# Engineering an antibody Fv against a Prauserella PE family protein

The target is a PE family protein from Prauserella, possibly a single domain of it.

Target sequence: MDLETAEGLVAKADWIVDQLEEQATIARELTSTQPPAEDPGSVHFNNVAVRMFELGADNVKAQWEHARAIAEKLRKALNVYKESDEQAGTDVKNAGGGDGGGLYN

Starting Fv, with each chain numbered sequentially: VH: EVQLVESGGGLVQPGGSLRLSCAASGFTLSLYYMHWVRQAPGKGLEWVASIYLPTGSTYYADSVKGRFTISADTSKNTAYLQMNSLRAEDTAVYYCARDSLSDISIYDALAYWGQGTLVTVSS VL: DIQMTQSPSSLSASVGDRVTITCRASQSISDYLAWYQQKPGKAPKLLIYSASSLQSGVPSRFSGSRSGTDFTLTISSLQPEDFATYYCQQNFFRPFTFGQGTKVEIK

A model of the two together, with the target as the first chain:
Amino acid sequence: MDLETAEGLVAKADWIVDQLEEQATIARELTSTQPPAEDPGSVHFNNVAVRMFELGADNVKAQWEHARAIAEKLRKALNVYKESDEQAGTDVKNAGGGDGGGLYN
Amino acid sequence: EVQLVESGGGLVQPGGSLRLSCAASGFTLSLYYMHWVRQAPGKGLEWVASIYLPTGSTYYADSVKGRFTISADTSKNTAYLQMNSLRAEDTAVYYCARDSLSDISIYDALAYWGQGTLVTVSS
Amino acid sequence: DIQMTQSPSSLSASVGDRVTITCRASQSISDYLAWYQQKPGKAPKLLIYSASSLQSGVPSRFSGSRSGTDFTLTISSLQPEDFATYYCQQNFFRPFTFGQGTKVEIK
Repeated sequence: MDLETAEGLVAKADWIVDQLEEQATIARELTSTQPPAEDPGSVHFNNVAVRMFELGADNVKAQWEHARAIAEKLRKALNVYKESDEQAGTDVKNAGGGDGGGLYN
Repeated sequence: EVQLVESGGGLVQPGGSLRLSCAASGFTLSLYYMHWVRQAPGKGLEWVASIYLPTGSTYYADSVKGRFTISADTSKNTAYLQMNSLRAEDTAVYYCARDSLSDISIYDALAYWGQGTLVTVSS
Repeated sequence: DIQMTQSPSSLSASVGDRVTITCRASQSISDYLAWYQQKPGKAPKLLIYSASSLQSGVPSRFSGSRSGTDFTLTISSLQPEDFATYYCQQNFFRPFTFGQGTKVEIK
């Protein structure tokens, strides 16, 4: 896997983290729904719905944790790779100096 | 060793502005969430703002939304909280904090804290 | 917003006592609850994450548990260094809210 492809995967993983943050907010808001009426049927439906939304919120949060863990592991691996590449590039660039910039600042 | 050092607190009049800094050492800031948490004198803790540094996405408590801006300068390994339109109820010690690494399930739990910087908003 | 209600607000205890602090969430937060210790003039210190997992370097006399939306921090045998204020925090969804705190004082 080359550096450009690895950087692309990290960016996708981070984008997924952001998307799951937004979905987690929506999912958590749904867990506070109230029955449309006070009759036993409406209360029972709402209780079932809240349990389903709670499971959904847990699932979204778990996916967020996994996406973040993947992104952090990929960044760690990429930083190790980039340090090796920067070592070679630093040997070439000693006269120039400068911040290379990038995803890993 | 992971360290976070806040600075920039002080006395300011209502309606004024102040910028807090959080200098990070022992880790690369751009890889993590960073948070600001405040504590009014004699009171409990209140989350204020977060930033996900890899994407720059920001999140704010309703009490500060539109008035405060969290940001970072990755070249200085420093996070910031720009506080505008300050009110008396913004008086607090402001902490910056980082969540734990993700090698275990410690997300949004705040494992690393700075020492805090006091902001006093008073006439 | 999820409200976190801590009890008691304060307690007095002697060294060696078993201490229990309770935190109740206003809605389901699964296991996304942390406990912090704070001493005067210092930043909070993480003790427990994920309701019951002990943070690295924290003594084993601290433990956490969950029953539904009720969460408990237990100190099995109180030590002199444990006199502090304790906070719970939910980190399930934003805003990540804290309990109002429980001050543990020398009897």

All structures and binding outcomes here are computed predictions, not measurements.

## 1. Heavy-chain Leu31→Pro

Heavy-chain Leu31, in CDR-H1, rests against target Arg75. With proline in place, predicted binding is stronger than for the starting design, and this variant becomes the current lead.

Proline keeps the Arg75 contact. In CDR-H3, Asp103 gains a salt bridge to target Lys76 and Ile106 meets target Arg68. Proline restricts the backbone, so it may help by settling the loops against the target.

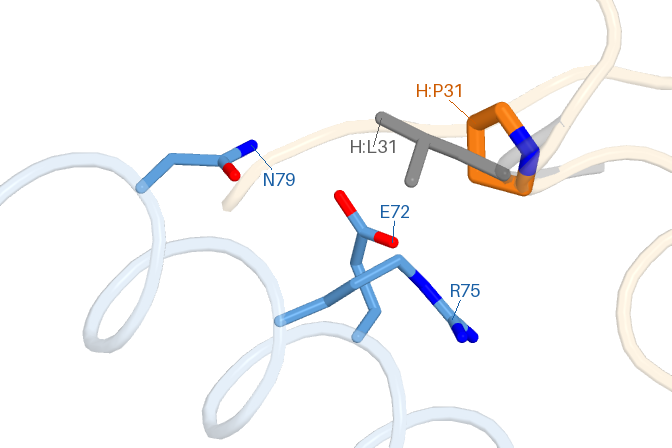
Heavy-chain Leu31→Pro near target Glu72, Arg75 and Asn79, with the old side chain gray, the new one orange and target residues blue. Dashes in these pictures mark polar contacts in a single prediction; the text follows the consensus of the predictions, so the two can differ.

## 2. Heavy-chain Tyr52→Leu

Heavy-chain Tyr52, in CDR-H2, hydrogen-bonds to target Asp14 and lies against Asp14 and Val17. Modelling the substitution suggests far poorer binding, and the current lead stands.

No reliable bound arrangement emerges, so new contacts cannot be described. Leucine has neither a flat ring nor a hydrogen-bonding group, and this partly acidic patch plausibly needs one or both.

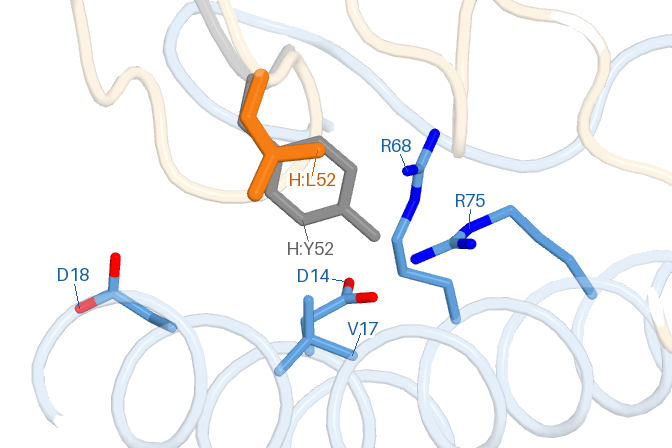
Heavy-chain Tyr52→Leu with target Asp14, Val17, Asp18, Arg68 and Arg75.

## 3. Heavy-chain Asp108→Met

Heavy-chain Asp108, in CDR-H3, forms salt bridges with target Lys61 and Arg68 and touches Trp64. With methionine, the Fv is predicted to bind about as well as before, so aspartate stays.

Both salt bridges disappear, but the Trp64 contact remains and the backbone of heavy-chain Pro31 gains a hydrogen bond to Arg68. Salt bridges cost energy to desolvate, which may explain why losing these matters so little.

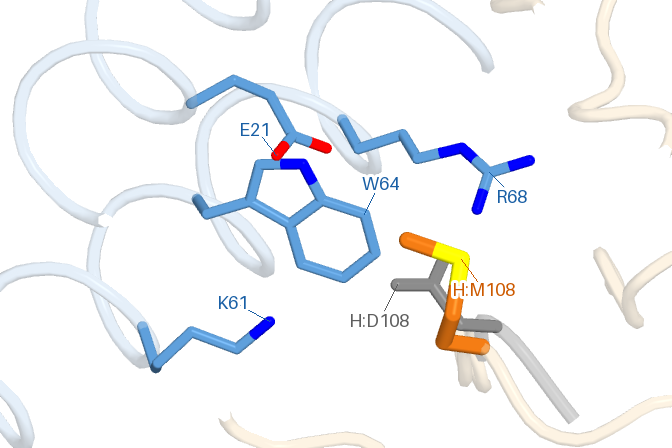
Heavy-chain Asp108→Met with target Glu21, Lys61, Trp64 and Arg68.

## 4. Heavy-chain Thr55→Asp

Heavy-chain Thr55, in CDR-H2, sits against target Asp14 and Asp18 and hydrogen-bonds to the latter. With aspartate in place, predicted binding is much weaker than for the current lead, and the substitution is dropped.

The Fv docks differently, with the new aspartate paired to target Arg51. A third carboxylate beside Asp14 and Asp18 probably makes the original placement repulsive.

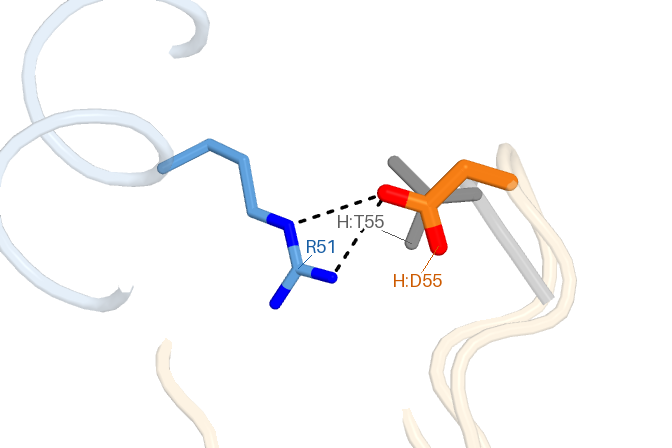
Heavy-chain Thr55→Asp with target Arg51, the old binder overlaid on the new pose.

## 5. Heavy-chain Leu53→Pro and Ser102→Gly, light-chain Ser28→Tyr

Heavy-chain Leu53 (CDR-H2) and Ser102 (CDR-H3) have no lasting target contacts, while light-chain Ser28 (CDR-L1) grazes target Glu54. Modelling the three substitutions suggests better binding, and all enter the current lead.

Tyr28 lies along target Glu54 and Asp58 and hydrogen-bonds to Asp58. Heavy-chain Tyr107 gains contact with target Glu65, and heavy-chain Pro31 and light-chain Gln27 gain hydrogen bonds, while heavy-chain Asp103 and Ile106 lose their contacts. The tyrosine's reach is an attractive explanation, but the proline and glycine could contribute through loop shape without touching the target.

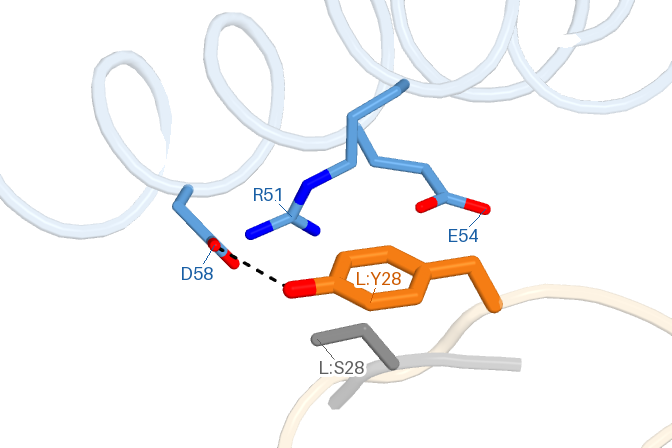
Light-chain Ser28→Tyr with target Arg51, Glu54 and Asp58.

## 6. Heavy-chain Ser105→Leu

Heavy-chain Ser105, in CDR-H3, only brushes target Glu65. With leucine, the Fv ends up with about the same predicted binding, and serine is kept.

The leucine finds no consistent partner, and heavy-chain Ile106 takes over the Glu65 contact from Tyr107. A larger hydrophobic side chain presumably adds little where it is not buried.

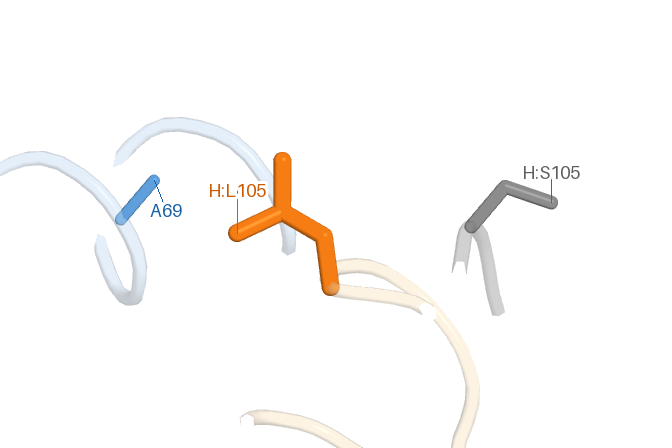
Heavy-chain Ser105→Leu with target Ala69, the old binder overlaid on the new pose.

## 7. Heavy-chain Tyr52→His

Heavy-chain Tyr52 contacts target Asp14 and Val17, hydrogen-bonding to Asp14. With histidine in place, predicted binding matches that of the current lead, which retains tyrosine.

Histidine touches the same two residues and hydrogen-bonds to target Asp18 instead. Heavy-chain Tyr33 gains contact with Val17 but loses its hydrogen bond to target Trp64. Together with the leucine variant, this suggests that position 52 suits an aromatic ring able to donate a hydrogen bond.

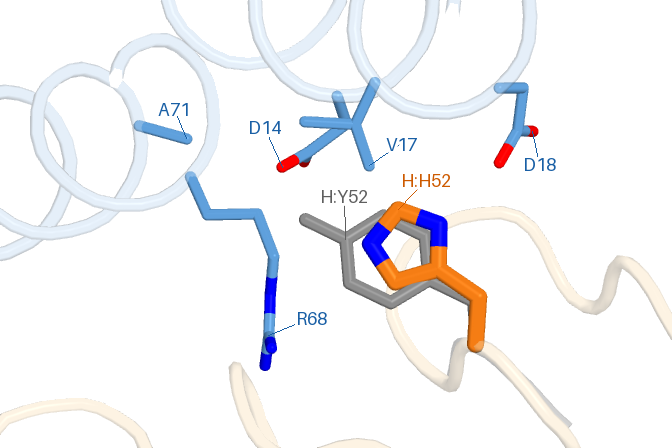
Heavy-chain Tyr52→His with target Asp14, Val17, Asp18, Arg68 and Ala71.

## 8. Heavy-chain Tyr33→His, light-chain Ser30→Thr

Heavy-chain Tyr33, in CDR-H1, hydrogen-bonds to target Glu21 and Trp64 and lies against Trp64 and Arg68. Light-chain Ser30, in CDR-L1, hydrogen-bonds to target Asp58. Modelling the pair suggests poorer binding, so neither is kept.

His33 still touches Trp64 and Arg68 and bonds to Arg68, but it loses both original hydrogen bonds, probably because it is shorter. Thr30 hardly reaches Asp58, and heavy-chain Pro31 loses its bond to Arg68. Either substitution could be responsible.

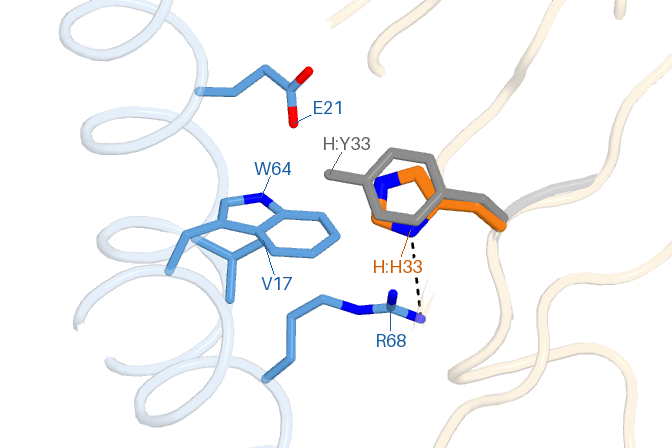
Heavy-chain Tyr33→His with target Val17, Glu21, Trp64 and Arg68.

## 9. Heavy-chain Thr55→Lys and Tyr107→Leu, light-chain Phe93→Glu

Heavy-chain Thr55 hydrogen-bonds to target Asp18, and heavy-chain Tyr107 touches target Trp64 and Glu65. Light-chain Phe93, in CDR-L3, covers target Ala24, Ala27, Arg28 and Ala57. With all three replaced, the Fv is predicted to bind worse, and the current lead stands.

Lys55 loses the hydrogen bond and forms no salt bridge, despite its acidic neighbours. Leu107 leaves Trp64 but bonds to target Arg68 through its backbone. Glu93 retains only Arg28, and light-chain Gln27 loses its hydrogen bonds. A carboxylate is a poor match for an alanine patch, making Glu93 a likely, though unproven, contributor.

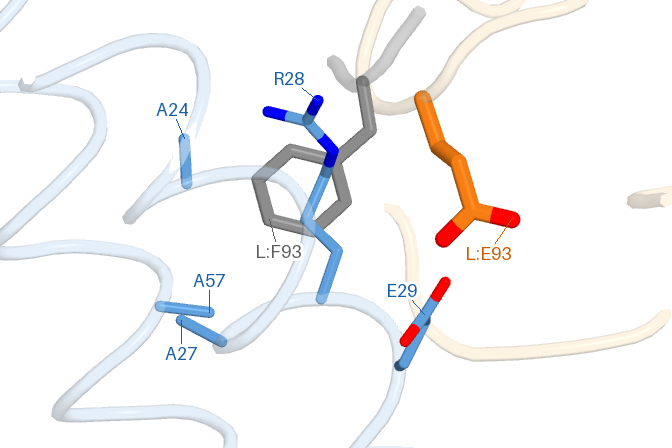
Light-chain Phe93→Glu with target Ala24, Ala27, Arg28, Glu29 and Ala57.

## 10. Heavy-chain Asp99→Trp

Heavy-chain Asp99, in CDR-H3, forms a salt bridge with target Arg68. With tryptophan in place, predicted binding is weaker than for the current lead, so aspartate stays.

The indole meets target Trp64 and Arg68 but cannot replace the charge pairing. Heavy-chain Pro31, Leu101 and Tyr107 each lose a contact, and heavy-chain Asp108 comes close to the like-charged target Glu65. The added bulk appears to disturb the surrounding loops.

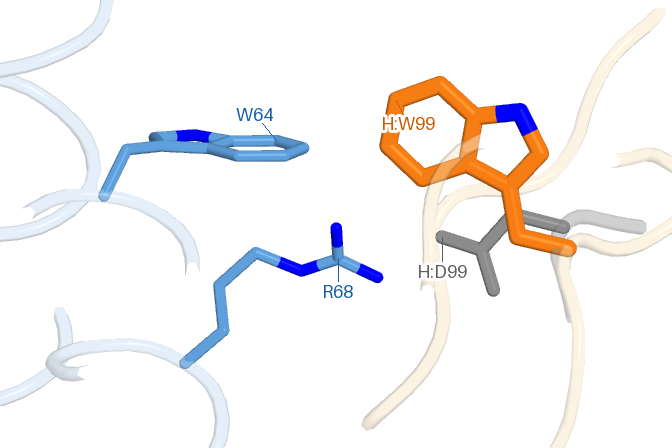
Heavy-chain Asp99→Trp with target Trp64 and Arg68.

## 11. Heavy-chain Thr55→Asn, light-chain Tyr32→Asn

Heavy-chain Thr55 fits against target Asp14 and Asp18. Light-chain Tyr32, in CDR-L1, lies across target Lys61 and Glu65 and hydrogen-bonds to Glu65. Modelling both asparagines suggests poorer binding, and neither is adopted.

Asn55 keeps the hydrogen bond to Asp18 and adds one to the Asp14 backbone, though it fits less closely. Asn32 only skims Lys61. Losing the tyrosine's broad contact is the more obvious cost, but the two effects are not separated.

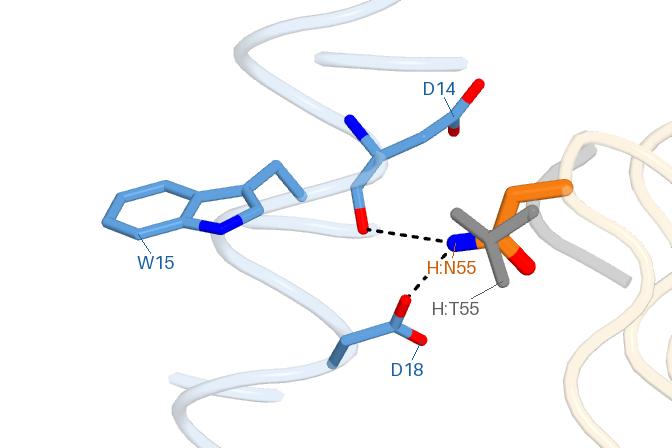
Heavy-chain Thr55→Asn with target Asp14, Trp15 and Asp18.

## 12. Light-chain Gln27→Leu and Arg94→Lys

Light-chain Gln27, in CDR-L1, hydrogen-bonds to target Thr31 and the Arg28 backbone. Light-chain Arg94, in CDR-L3, forms a salt bridge with target Glu21 and a backbone hydrogen bond to Arg28. With both substitutions, the Fv is predicted to bind better, and this variant becomes the current lead.

Leu27 trades its hydrogen bonds for contact with target Ser32, while Lys94 preserves both of arginine's interactions. Heavy-chain Tyr33 settles against Glu21, and light-chain Asn91 loses a backbone bond to target Lys61. The slimmer lysine may leave more room around Glu21, but the contacts do not clearly explain the gain.

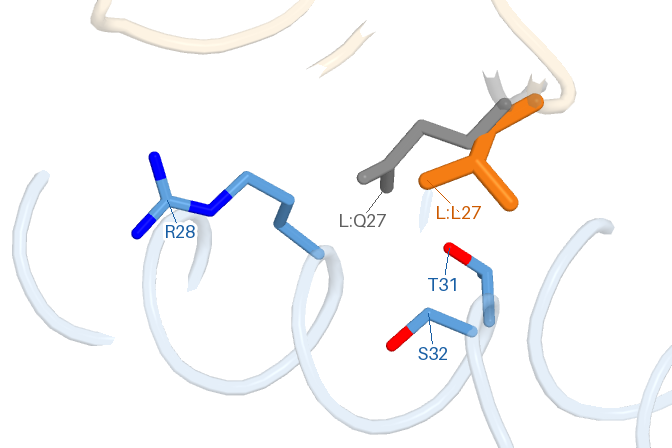
Light-chain Gln27→Leu with target Arg28, Thr31 and Ser32.

## 13. Heavy-chain Ser30→Val, light-chain Ser30→Asp

Heavy-chain Ser30, in CDR-H1, grazes target Arg75, and light-chain Ser30 hydrogen-bonds to target Asp58. With valine and aspartate in place, predicted binding is far weaker than for the current lead, and both serines stay.

The Fv shifts to another pose, where Val30 just reaches target Asn79 and Lys82. Asp30 pairs with target Lys61 but also lies near Glu65. Replacing a hydrogen-bond donor with a negative charge beside Asp58 plausibly drives the shift, although valine may share the responsibility.

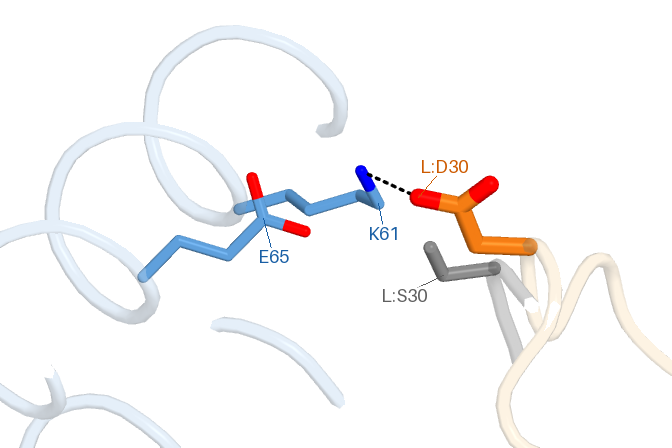
Light-chain Ser30→Asp with target Lys61 and Glu65, the old binder overlaid on the new pose.

## 14. Heavy-chain Pro31→Asp and Tyr107→Leu

Heavy-chain Pro31 touches target Arg75 and bonds to Arg68 through its backbone. Heavy-chain Tyr107 contacts target Trp64, Glu65 and Arg68. Modelling the pair suggests essentially unchanged binding, and the current lead stands.

Asp31 keeps the backbone bond and forms a salt bridge with Arg75, which also gains a hydrogen bond to the heavy-chain Ser30 backbone. Leu107 retains all three contacts. Both positions seem tolerant, unless a gain at one masks a loss at the other.

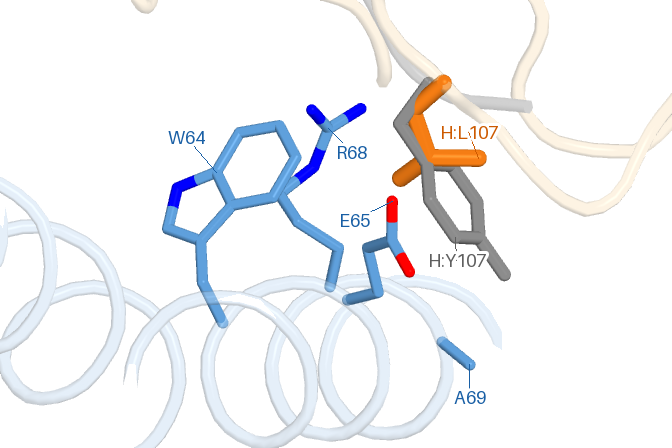
Heavy-chain Tyr107→Leu with target Trp64, Glu65, Arg68 and Ala69.

## 15. Heavy-chain Pro31→Glu and Asp99→Glu

Heavy-chain Pro31 contacts target Arg68 and Arg75, while heavy-chain Asp99 pairs with Arg68. With two glutamates, the Fv is expected to bind about as well as before, and neither is carried forward.

Glu31 touches Arg75 but loses the backbone bond to Arg68, and heavy-chain Tyr33 and Leu101 each lose a contact. Glu99 preserves the salt bridge. Set beside the tryptophan variant, this suggests that charge matters more than exact length at position 99.

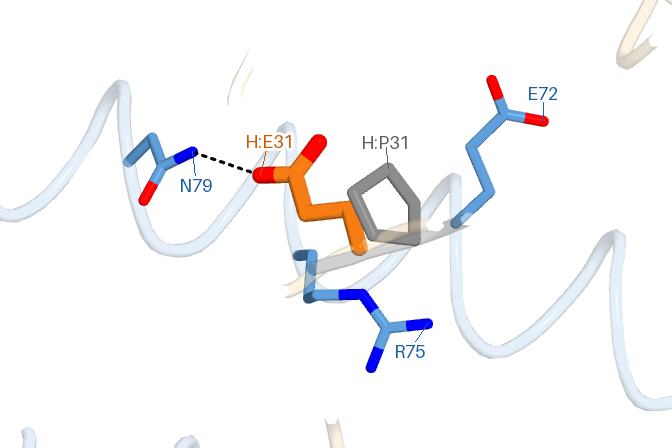
Heavy-chain Pro31→Glu with target Glu72, Arg75 and Asn79.

## 16. Heavy-chain Leu101→Asp, light-chain Tyr32→Asn and Lys94→Asp

Heavy-chain Leu101, in CDR-H3, rests against target Arg68 and Glu72. Light-chain Tyr32 spans target Lys61 and Glu65, and light-chain Lys94 pairs with target Glu21. With the three substitutions in place, predicted binding is much weaker than for the current lead, and all are discarded.

Asp101 has no stable partner, Asn32 scarcely reaches the target, and Asp94 puts a negative charge beside Glu21. A few contacts appear elsewhere, including a hydrogen bond from heavy-chain Tyr107 to Glu72. They apparently cannot offset the repulsion and lost packing, whose separate costs are unknown.

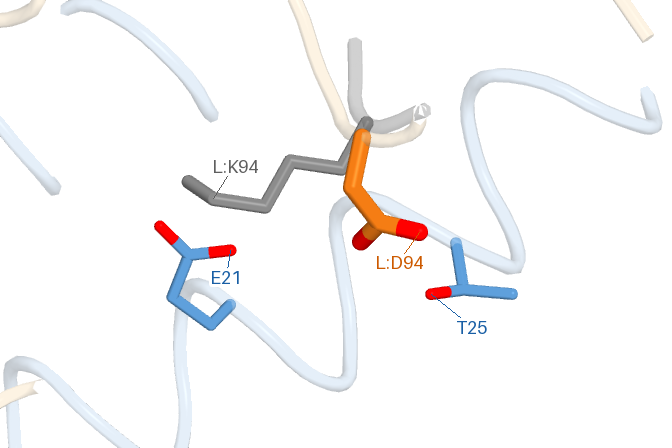
Light-chain Lys94→Asp with target Glu21 and Thr25.

## 17. Heavy-chain Ser57→Arg, light-chain Tyr28→Asp

Heavy-chain Ser57, in CDR-H2, hydrogen-bonds to target Asp18, and light-chain Tyr28 engages target Glu54 and Asp58. Modelling the pair suggests poorer binding, so the current lead stands.

In an altered pose, Arg57 forms a salt bridge with Asp18 and touches target Asp14 and Trp15. Asp28 leaves the acidic patch and only brushes target Arg28. Repulsion from Glu54 and Asp58 is a plausible cause, though arginine's bulk could also displace the Fv.

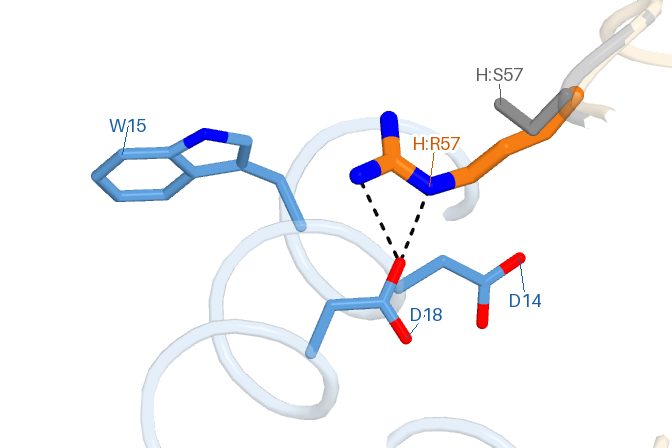
Heavy-chain Ser57→Arg with target Asp14, Trp15 and Asp18, the old binder overlaid on the new pose.

## 18. Light-chain Tyr28→Ser and Lys94→His

Light-chain Tyr28 lies along target Glu54 and hydrogen-bonds to Asp58, while light-chain Lys94 pairs with target Glu21. With serine and histidine, the Fv is predicted to bind far worse, and neither is kept.

Ser28 reaches only Glu54. His94, probably mostly uncharged, offers Glu21 a hydrogen bond in place of a salt bridge and loses the backbone bond to target Arg28. Heavy-chain Tyr33 also loses Glu21, and light-chain Leu27 loses target Ser32. Both substitutions may contribute to this wider loosening.

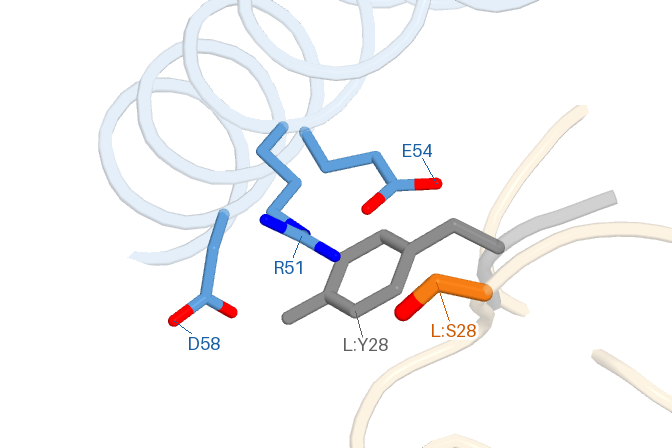
Light-chain Tyr28→Ser with target Arg51, Glu54 and Asp58.

## The final design

The best design overall is variant 12. It carries heavy-chain Leu31→Pro, Leu53→Pro and Ser102→Gly, with light-chain Gln27→Leu, Ser28→Tyr and Arg94→Lys. It is predicted to bind far better than the starting Fv, and confidence in its modelled interface is moderate.

Final sequence: VH: EVQLVESGGGLVQPGGSLRLSCAASGFTLSPYYMHWVRQAPGKGLEWVASIYPPTGSTYYADSVKGRFTISADTSKNTAYLQMNSLRAEDTAVYYCARDSLGDISIYDALAYWGQGTLVTVSS VL: DIQMTQSPSSLSASVGDRVTITCRASLYISDYLAWYQQKPGKAPKLLIYSASSLQSGVPSRFSGSRSGTDFTLTISSLQPEDFATYYCQQNFFKPFTFGQGTKVEIK

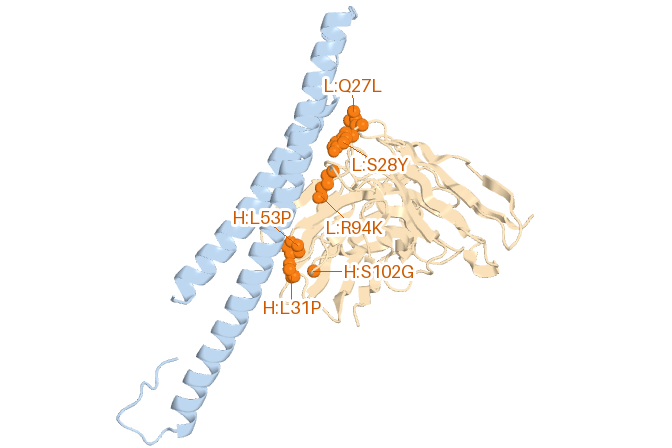
The final complex, with the target pale blue, the binder pale orange and side chains that differ from the start as orange spheres.

## What this target wants from a binder

The predictions favor hydrogen-bond donors against the acidic patches of this helical surface. At target Asp14 and Asp18, that means a polar aromatic, tyrosine or histidine, at heavy-chain 52, supported by Thr55 and Ser57. At target Glu54, Asp58 and Glu65, it means light-chain Tyr28, Ser30 and Tyr32. Target Glu21 is best served by a positive charge at light-chain 94, with heavy-chain Tyr33 linking it to target Trp64.

Target Arg68 favors a carboxylate at heavy-chain 99, with heavy-chain Leu101 alongside, and the target's alanine patch suits light-chain Phe93. Proline improves on leucine at heavy-chain 31, where acidic residues also appear acceptable. Heavy-chain 105, 107 and 108 seem more permissive.

The clearest things to avoid, each tested alone, are leucine at heavy-chain 52, aspartate at 55 and tryptophan at 99. Combined variants also argue against acidic residues at light-chain 28, 30, 93 and 94, and against shortening the tyrosines at heavy-chain 33 and light-chain 28 and 32. A new salt bridge is no guarantee of better predicted binding, especially when the Fv has to shift to make it.